An arginine that lies next to an aspartate in a short helical stretch marks this site on a metallophosphoesterase family protein from Cohaesibacter. The binder is a nanobody of 116 residues. Nothing here is tested at the bench: structures and effects on binding alike come from computation.

Target sequence (possibly one domain of the protein): MSSGIMQSATNLMQGTGGRPRWVLDVQPEDVYAIGDIHGCLDLLLLLEEQIFAEVEERASPALIVYVGDLVDRGPDSKGVIDHCLHAPLPQNVERLVLCGNHDLTYSEFLMQPSLSSPWIGWGGLATLASYGIDLEDFRRTGLPESALFRWLAERIPAEHMAFIAGLPAALTMPKAHIVHAGLRHDTPMQEQTVRDLMWSRDQFLVEEPASDRLIIHGHTPFNKPEIGPGRIGIDTGAVYGNALTAIHLRGESYRFLEVPAAKD

Starting nanobody: QVQLVESGGGLVQPGGRLRLSCAASGFTFPIADMQWYRQSPGTERELVAAIDFLDGYTDYGDSVKGRFTISRDNAKTTVYLEMNSLKPEDTATYYCSAIENGKRYWGRGTQVTVSS

A model of the two together, with the target as the first chain:
Amino acid sequence: MSSGIMQSATNLMQGTGGRPRWVLDVQPEDVYAIGDIHGCLDLLLLLEEQIFAEVEERASPALIVYVGDLVDRGPDSKGVIDHCLHAPLPQNVERLVLCGNHDLTYSEFLMQPSLSSPWIGWGGLATLASYGIDLEDFRRTGLPESALFRWLAERIPAEHMAFIAGLPAALTMPKAHIVHAGLRHDTPMQEQTVRDLMWSRDQFLVEEPASDRLIIHGHTPFNKPEIGPGRIGIDTGAVYGNALTAIHLRGESYRFLEVPAAKD
Amino acid sequence: QVQLVESGGGLVQPGGRLRLSCAASGFTFPIADMQWYRQSPGTERELVAAIDFLDGYTDYGDSVKGRFTISRDNAKTTVYLEMNSLKPEDTATYYCSAIENGKRYWGRGTQVTVSS
């Protein structure tokens, strides 16, 4: 029986070839949104343990949404993608994973790799390292750069490449938008660009509310959840040693769950 | 408290080049964005160039695109502005700006003068 929360979603980008932008006409009873992960699998597992305990106790439908930026910088980008693809969920839980700018840039790198890609300097070396990939090994082969695509495809699972290439850009619900970075003011969701949704920072953070409903976002790190005009930022710098944060939306209220970064 | 220190300004002939630097210190959370603005007397500050310190994305004002290059050194928390093919119209006080933990900070500025 197909009774999942996302089964009723519609895609604002249908027929365009763009990444999906999902719309739910009915607010799920419980929504948890998780901030930028950046390969911090251990923190993600601890945070989801808290979420699963609550959801199993309530026995009501719940949607977990990752705001994106699964990869780069942190220790286990491969493990985070494996988790998204294969980890079991409680019966009443669904997971939706949004695309962040690091996920997008990783996907673009995989489709047309270059040793001069700026992504490598944005934390991409850590992502490659999580797969056991050292680009110096490719350089030692003496192969031309045109061989890099096949060389990487032999070392990165095809299902990982397909997963990252297919991530949706946004979720709209009656009470909130969930996006990676932000929205451009006075612009309908279907007219937002990918750069608006995944790269917004300065203008989005300082202006009046960009939407008629709450915007939950990551991308810009804060030391605590940032409550701004019509928006809540939940990137709390997990990869920088601060914390991984989720916001829990239920009814007319919200609260935060947090896992501080472990100190060794 | 975040402090921004610009350097590299000076007097240069048209067609010349300069390199500005701005170093950030006193931050307790990662710098997310650094920018260069400029202002001539009687005008509003205008964006010259921006670089995302987390993601490396760059942006430029139309009047400097192709002539100026912004770059970063994350280890030193420093942004650079390479200015080539300088014109008298580029004469201004150049200000460094940074966002740390959602708050914008400004440097004191450095003067660039391009005299014919």

Numbering runs sequentially along each chain, with no antibody scheme. The arginine, target R201, forms a salt bridge with binder D52, while its neighbor D202 pairs with binder R104. Binder F29 and P30 lie against target loops carrying P221, F222, N223 and Y240, and binder D55 reaches target N101, H102 and W122. Each mutant is made from and compared with the reference, the best design so far. Mutations always refer to the nanobody.

## Mutant 1: D33N+Y57D

D33N+Y57D is predicted to bind more weakly than the starting design, which remains the reference. In CDR1, D33 rests against target R201, close to the like charge of D202. In CDR2, Y57 lies against target R195 and W199. The mutant cannot be placed reliably. Losing the aromatic ring may outweigh any relief of repulsion, but the two effects cannot be separated.

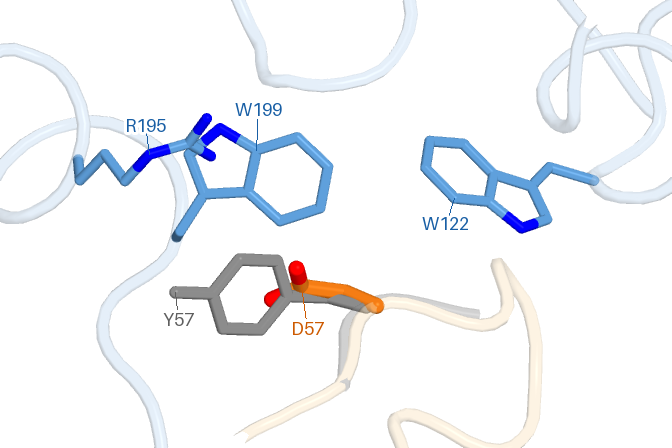
Y57D laid onto the earlier pose near target W122, R195 and W199, with the old side chain gray, the new one orange and target residues blue. In every panel, a dashed line is a polar contact in that particular model; the description keeps to bonds found in a majority of the models.

## Mutant 2: N101Q

N101Q is favored by the calculation and becomes the reference. In CDR3, the asparagine touches target N223 and hydrogen-bonds to both its side chain and its backbone. Glutamine keeps the backbone bond and lies against target F222, while binder L54 loses contact with target Y240. The extra methylene plausibly lets the side chain cover aromatic surface while still offering an amide.

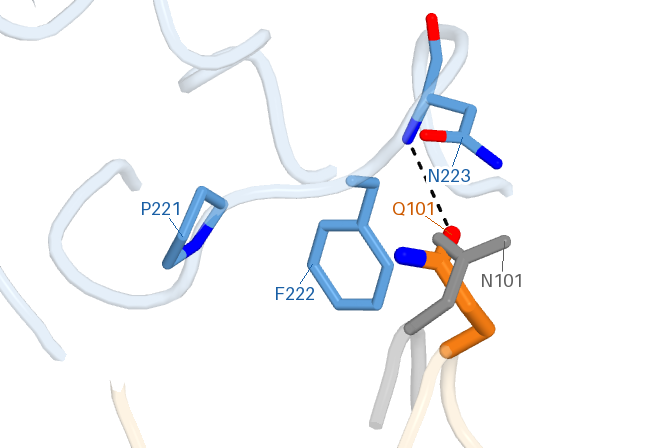
N101Q with target P221, F222 and N223.

## Mutant 3: P30I+G102A

Predicted affinity is much lower for P30I+G102A, and the pair is set aside. P30 in CDR1 rests on target Y240, and G102 in CDR3 only grazes target V206, F222 and E226. No dependable complex emerges for the mutant. Replacing proline and glycine could alter the shape of either loop.

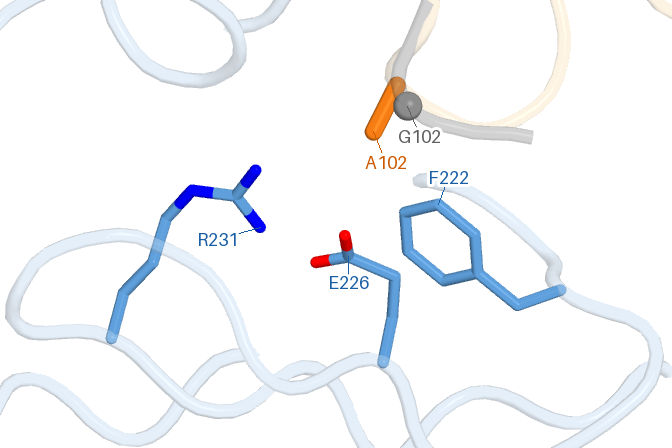
G102A with target F222, E226 and R231.

## Mutant 4: P30I

P30I alone is predicted to be strongly damaging and is not kept. The proline's contact with target Y240 gives way to an uncertain pose. In this background, then, the mutation is enough to cause a large predicted loss without G102A, perhaps because the proline ring helps hold CDR1 in position.

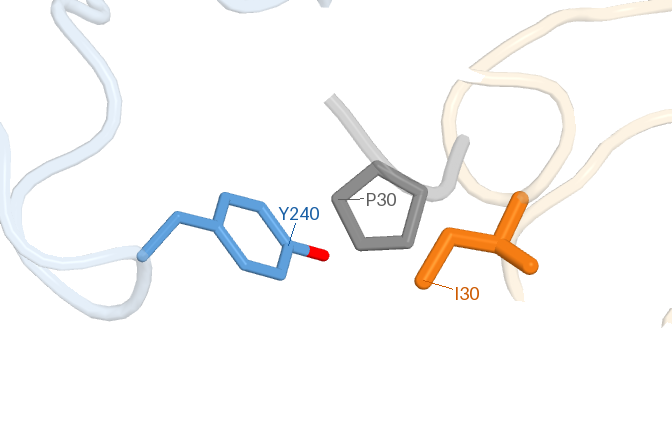
P30I laid onto the earlier pose beside target Y240.

## Mutant 5: D55L+Y57I

The calculation heavily disfavors D55L+Y57I, leaving the reference unchanged. D55 hydrogen-bonds to target N101 and has both a backbone hydrogen bond and close contact with target W122, while Y57 covers target R195 and W199. The mutant has no trustworthy placement. Aliphatic side chains supply neither the carboxylate's hydrogen bonds nor the ring's flat face, and either loss could matter.

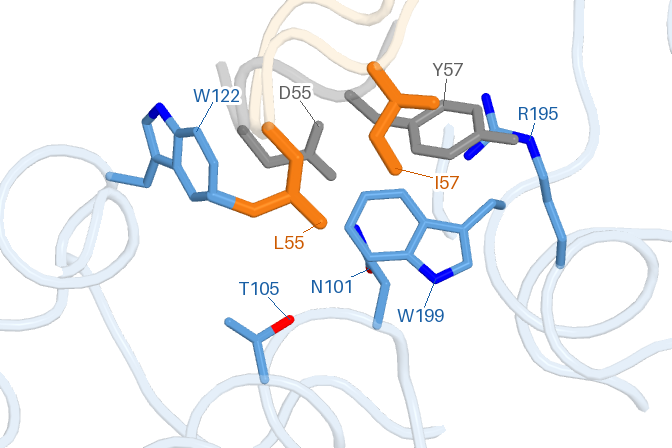
D55L+Y57I with target N101, T105, W122, R195 and W199.

## Mutant 6: I31Y

I31Y is predicted to bind far more weakly and is dropped. I31 in CDR1 has no persistent contact with the target, yet the tyrosine mutant cannot be docked with confidence. The contacts do not explain this, though a bulkier side chain might disturb the loop.

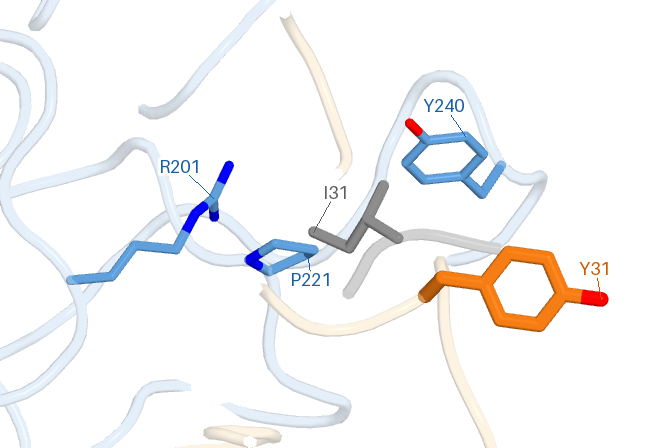
I31Y laid onto the earlier pose near target R201, P221 and Y240.

## Mutant 7: R104L

With R104L, predicted affinity is much lower, so arginine stays. R104 in CDR3 forms a salt bridge with target D202, which leucine cannot do, and the mutant's pose is unresolved. Because this mutation stands alone, it suggests that the charge pair is an important anchor.

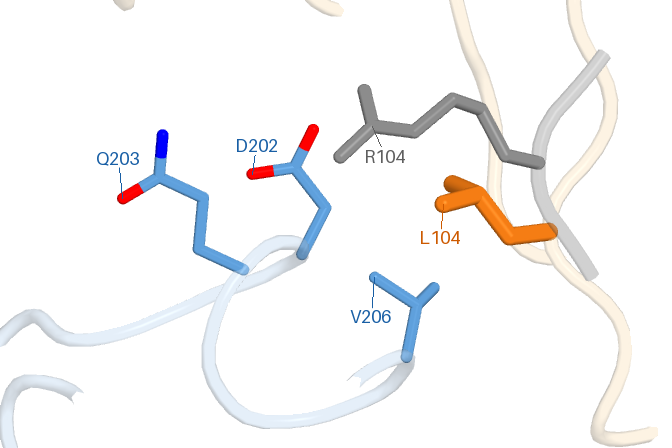
R104L with target D202, Q203 and V206.

## Mutant 8: D33E+I99A

D33E+I99A is predicted to be tolerated, with about the same result as the reference, and is not adopted. E33 keeps the contact with target R201 but puts its charge near D202. In CDR3, I99 touches target D202 and V206, whereas alanine makes no lasting contact. Binder D55 gains contact with target H102. The isoleucine's contacts may be dispensable, or gains and losses may cancel.

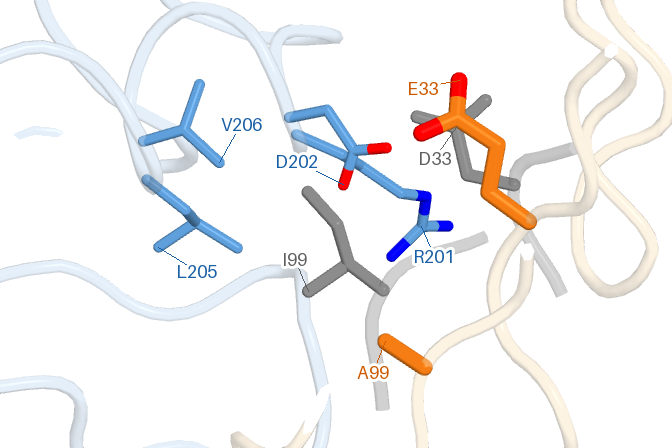
D33E+I99A with target R201, D202, L205 and V206.

## Mutant 9: P30H+I99L

P30H+I99L is predicted to be severely damaging and is discarded. It replaces the residues that meet target Y240 (P30) and target D202 and V206 (I99), and no reliable pose results. The earlier mutants make position 30 the likelier cause, but neither mutation is tested alone.

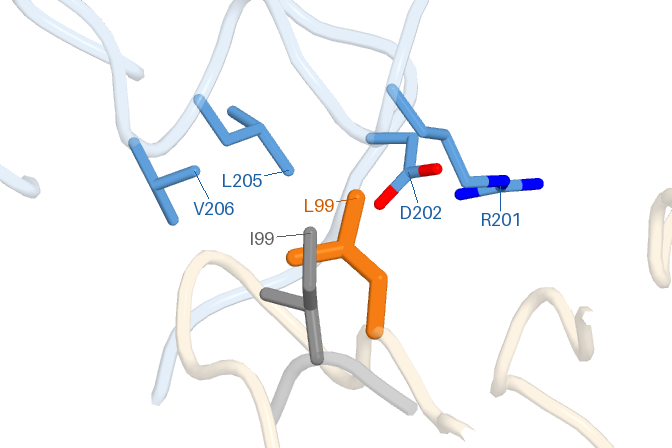
I99L laid onto the earlier pose near target R201, D202, L205 and V206.

## Mutant 10: F53L+I99M

F53L+I99M is predicted to bind more tightly, and both mutations join N101Q in the reference. Position 53 in CDR2 has no stable target contact with either side chain. M99 retains the contact with target D202 and exchanges V206 for L205. Long, unbranched methionine may fit this helical surface better, although an indirect contribution from F53L is equally possible.

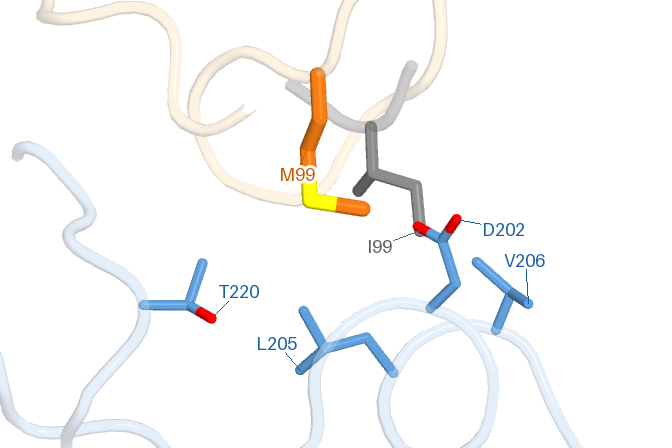
I99M with target D202, L205, V206 and T220.

## Mutant 11: D55F+Y57S

D55F+Y57S is strongly disfavored by the calculation and is not carried forward. In the current reference, D55 forms salt bridges with target R73 and R201 and hydrogen bonds with target N101 and H102, while Y57 touches target R195. The mutant finds no convincing position. Phenylalanine seems a poor match for this polar, positively charged pocket, though shortening residue 57 may also contribute.

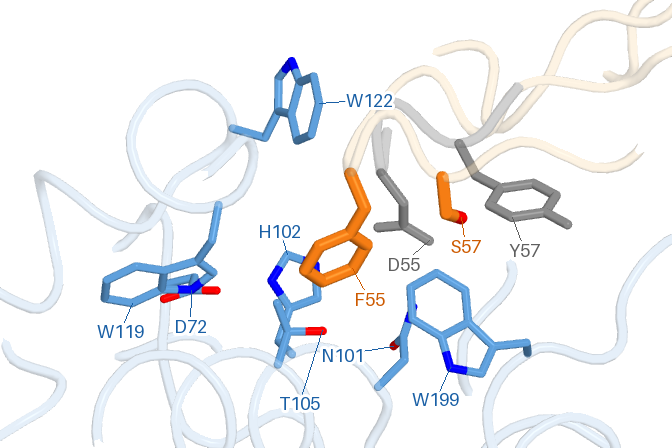
D55F+Y57S with target D72, N101, H102, T105, W119, W122 and W199.

## Mutant 12: L54Y+Q101D

Predicted affinity is far lower with L54Y+Q101D, and the reference stands. Y54 in CDR2 keeps the leucine's backbone hydrogen bond to target R73 and its contacts with P221 and Y240, and also leans on R73. D101 still touches target N223 and bonds to its backbone, but loses F222. Elsewhere, binder D55 gains contact with target W122, while binder A32 and M99 lose target R201 and D202, respectively. These modest changes do not fully explain the outcome; the larger ring or the added charge may unsettle the fit.

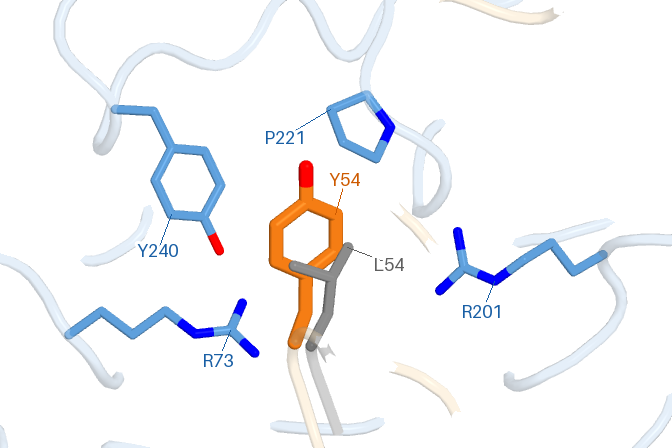
L54Y with target R73, R201, P221 and Y240.

## Mutant 13: P30I+G102A

P30I+G102A, now made on a reference carrying F53L+I99M, is predicted to be advantageous and is adopted. I30 keeps the proline's contact with target Y240 and adds P221, plausibly extending the nonpolar contact. G102 brushes target L205, T220 and F222, and A102 similarly skims L205, V206, F222, E226 and R231. Binder Q101 loses contact with target F222.

The same pair is strongly disfavored in mutant 3, so its predicted effect appears to depend on the background. The contacts do not show why, or which mutation supplies the gain.

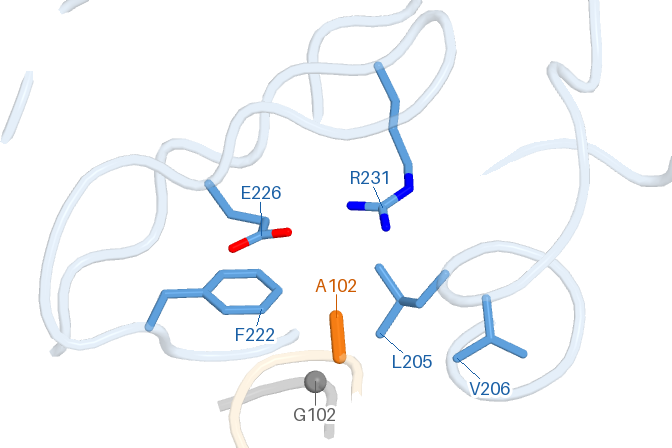
G102A with target L205, V206, F222, E226 and R231.

## Mutant 14: F29Y+D55Y

F29Y+D55Y is predicted to bind much more weakly, and neither mutation is retained. F29 in CDR1 nestles against target P221, F222, N223 and N242. D55 pairs with target R73 and R201 and hydrogen-bonds to target N101, H102 and W122. The mutant's placement is uncertain. Loss of the carboxylate is a likely cause, though the new hydroxyl at position 29 could also interfere.

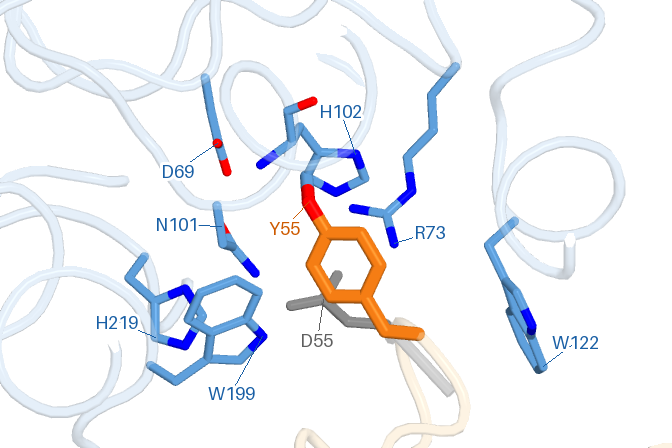
D55Y with target D69, R73, N101, H102, W122, W199 and H219.

## Mutant 15: F29N+D55F

F29N+D55F is predicted to be highly damaging, so the reference is kept. The nanobody shifts on the target. N29 touches and hydrogen-bonds to target N223 but gives up P221, F222 and N242. F55 abandons the aspartate's polar network to lie against target R73, V239 and Y240. Binder I30 moves from target P221 and Y240 to N223 and N242, binder A32 meets target Y240, and the salt bridge from binder D52 to target R201 breaks. The new contacts apparently cannot replace those lost.

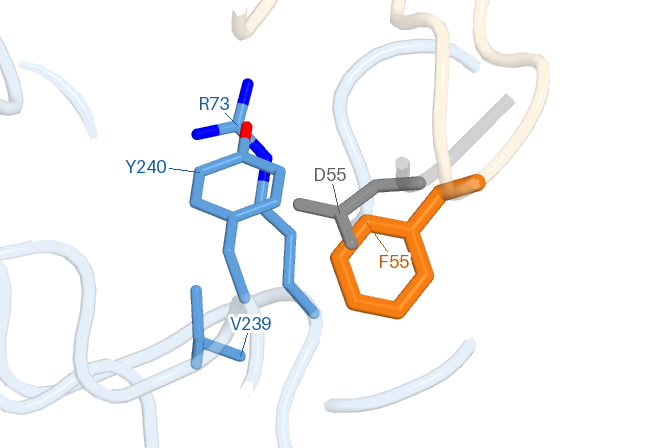
D55F with target R73, V239 and Y240, the old binder laid onto the new pose.

## What the predictions favor

The best design is mutant 13, carrying P30I+F53L+I99M+N101Q+G102A. It is predicted to bind far more tightly than the starting nanobody, with moderate confidence in the modelled interface.

Final nanobody: QVQLVESGGGLVQPGGRLRLSCAASGFTFIIADMQWYRQSPGTERELVAAIDLLDGYTDYGDSVKGRFTISRDNAKTTVYLEMNSLKPEDTATYYCSAMEQAKRYWGRGTQVTVSS

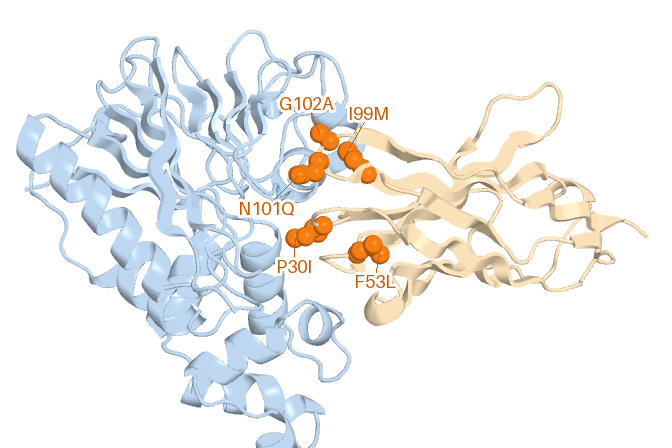
The final complex, with the target pale blue, the binder pale orange and side chains that differ from the start as orange spheres.

The predictions favor complementary charges at the core: binder D52 against target R201, binder D55 between target R73 and R201 with hydrogen bonds to N101 and H102, and binder R104 against target D202. Every mutant that replaces D55 with a nonpolar or aromatic residue is strongly disfavored, although each carries a second mutation.

Around this core, the preferred design presents nonpolar side chains to the target loop around P221, using F29, I30 and L54. It places flexible M99 against target L205, keeps a small residue at binder position 102, and offers the neutral amide of Q101 to target N223. Isoleucine at 30 is favored only alongside F53L, I99M and G102A.

The calculations argue against removing the charge at 104, placing tyrosine at 31, or combining tyrosine at 54 with aspartate at 101. Replacing F29 or Y57 also warrants caution, although neither is changed in isolation.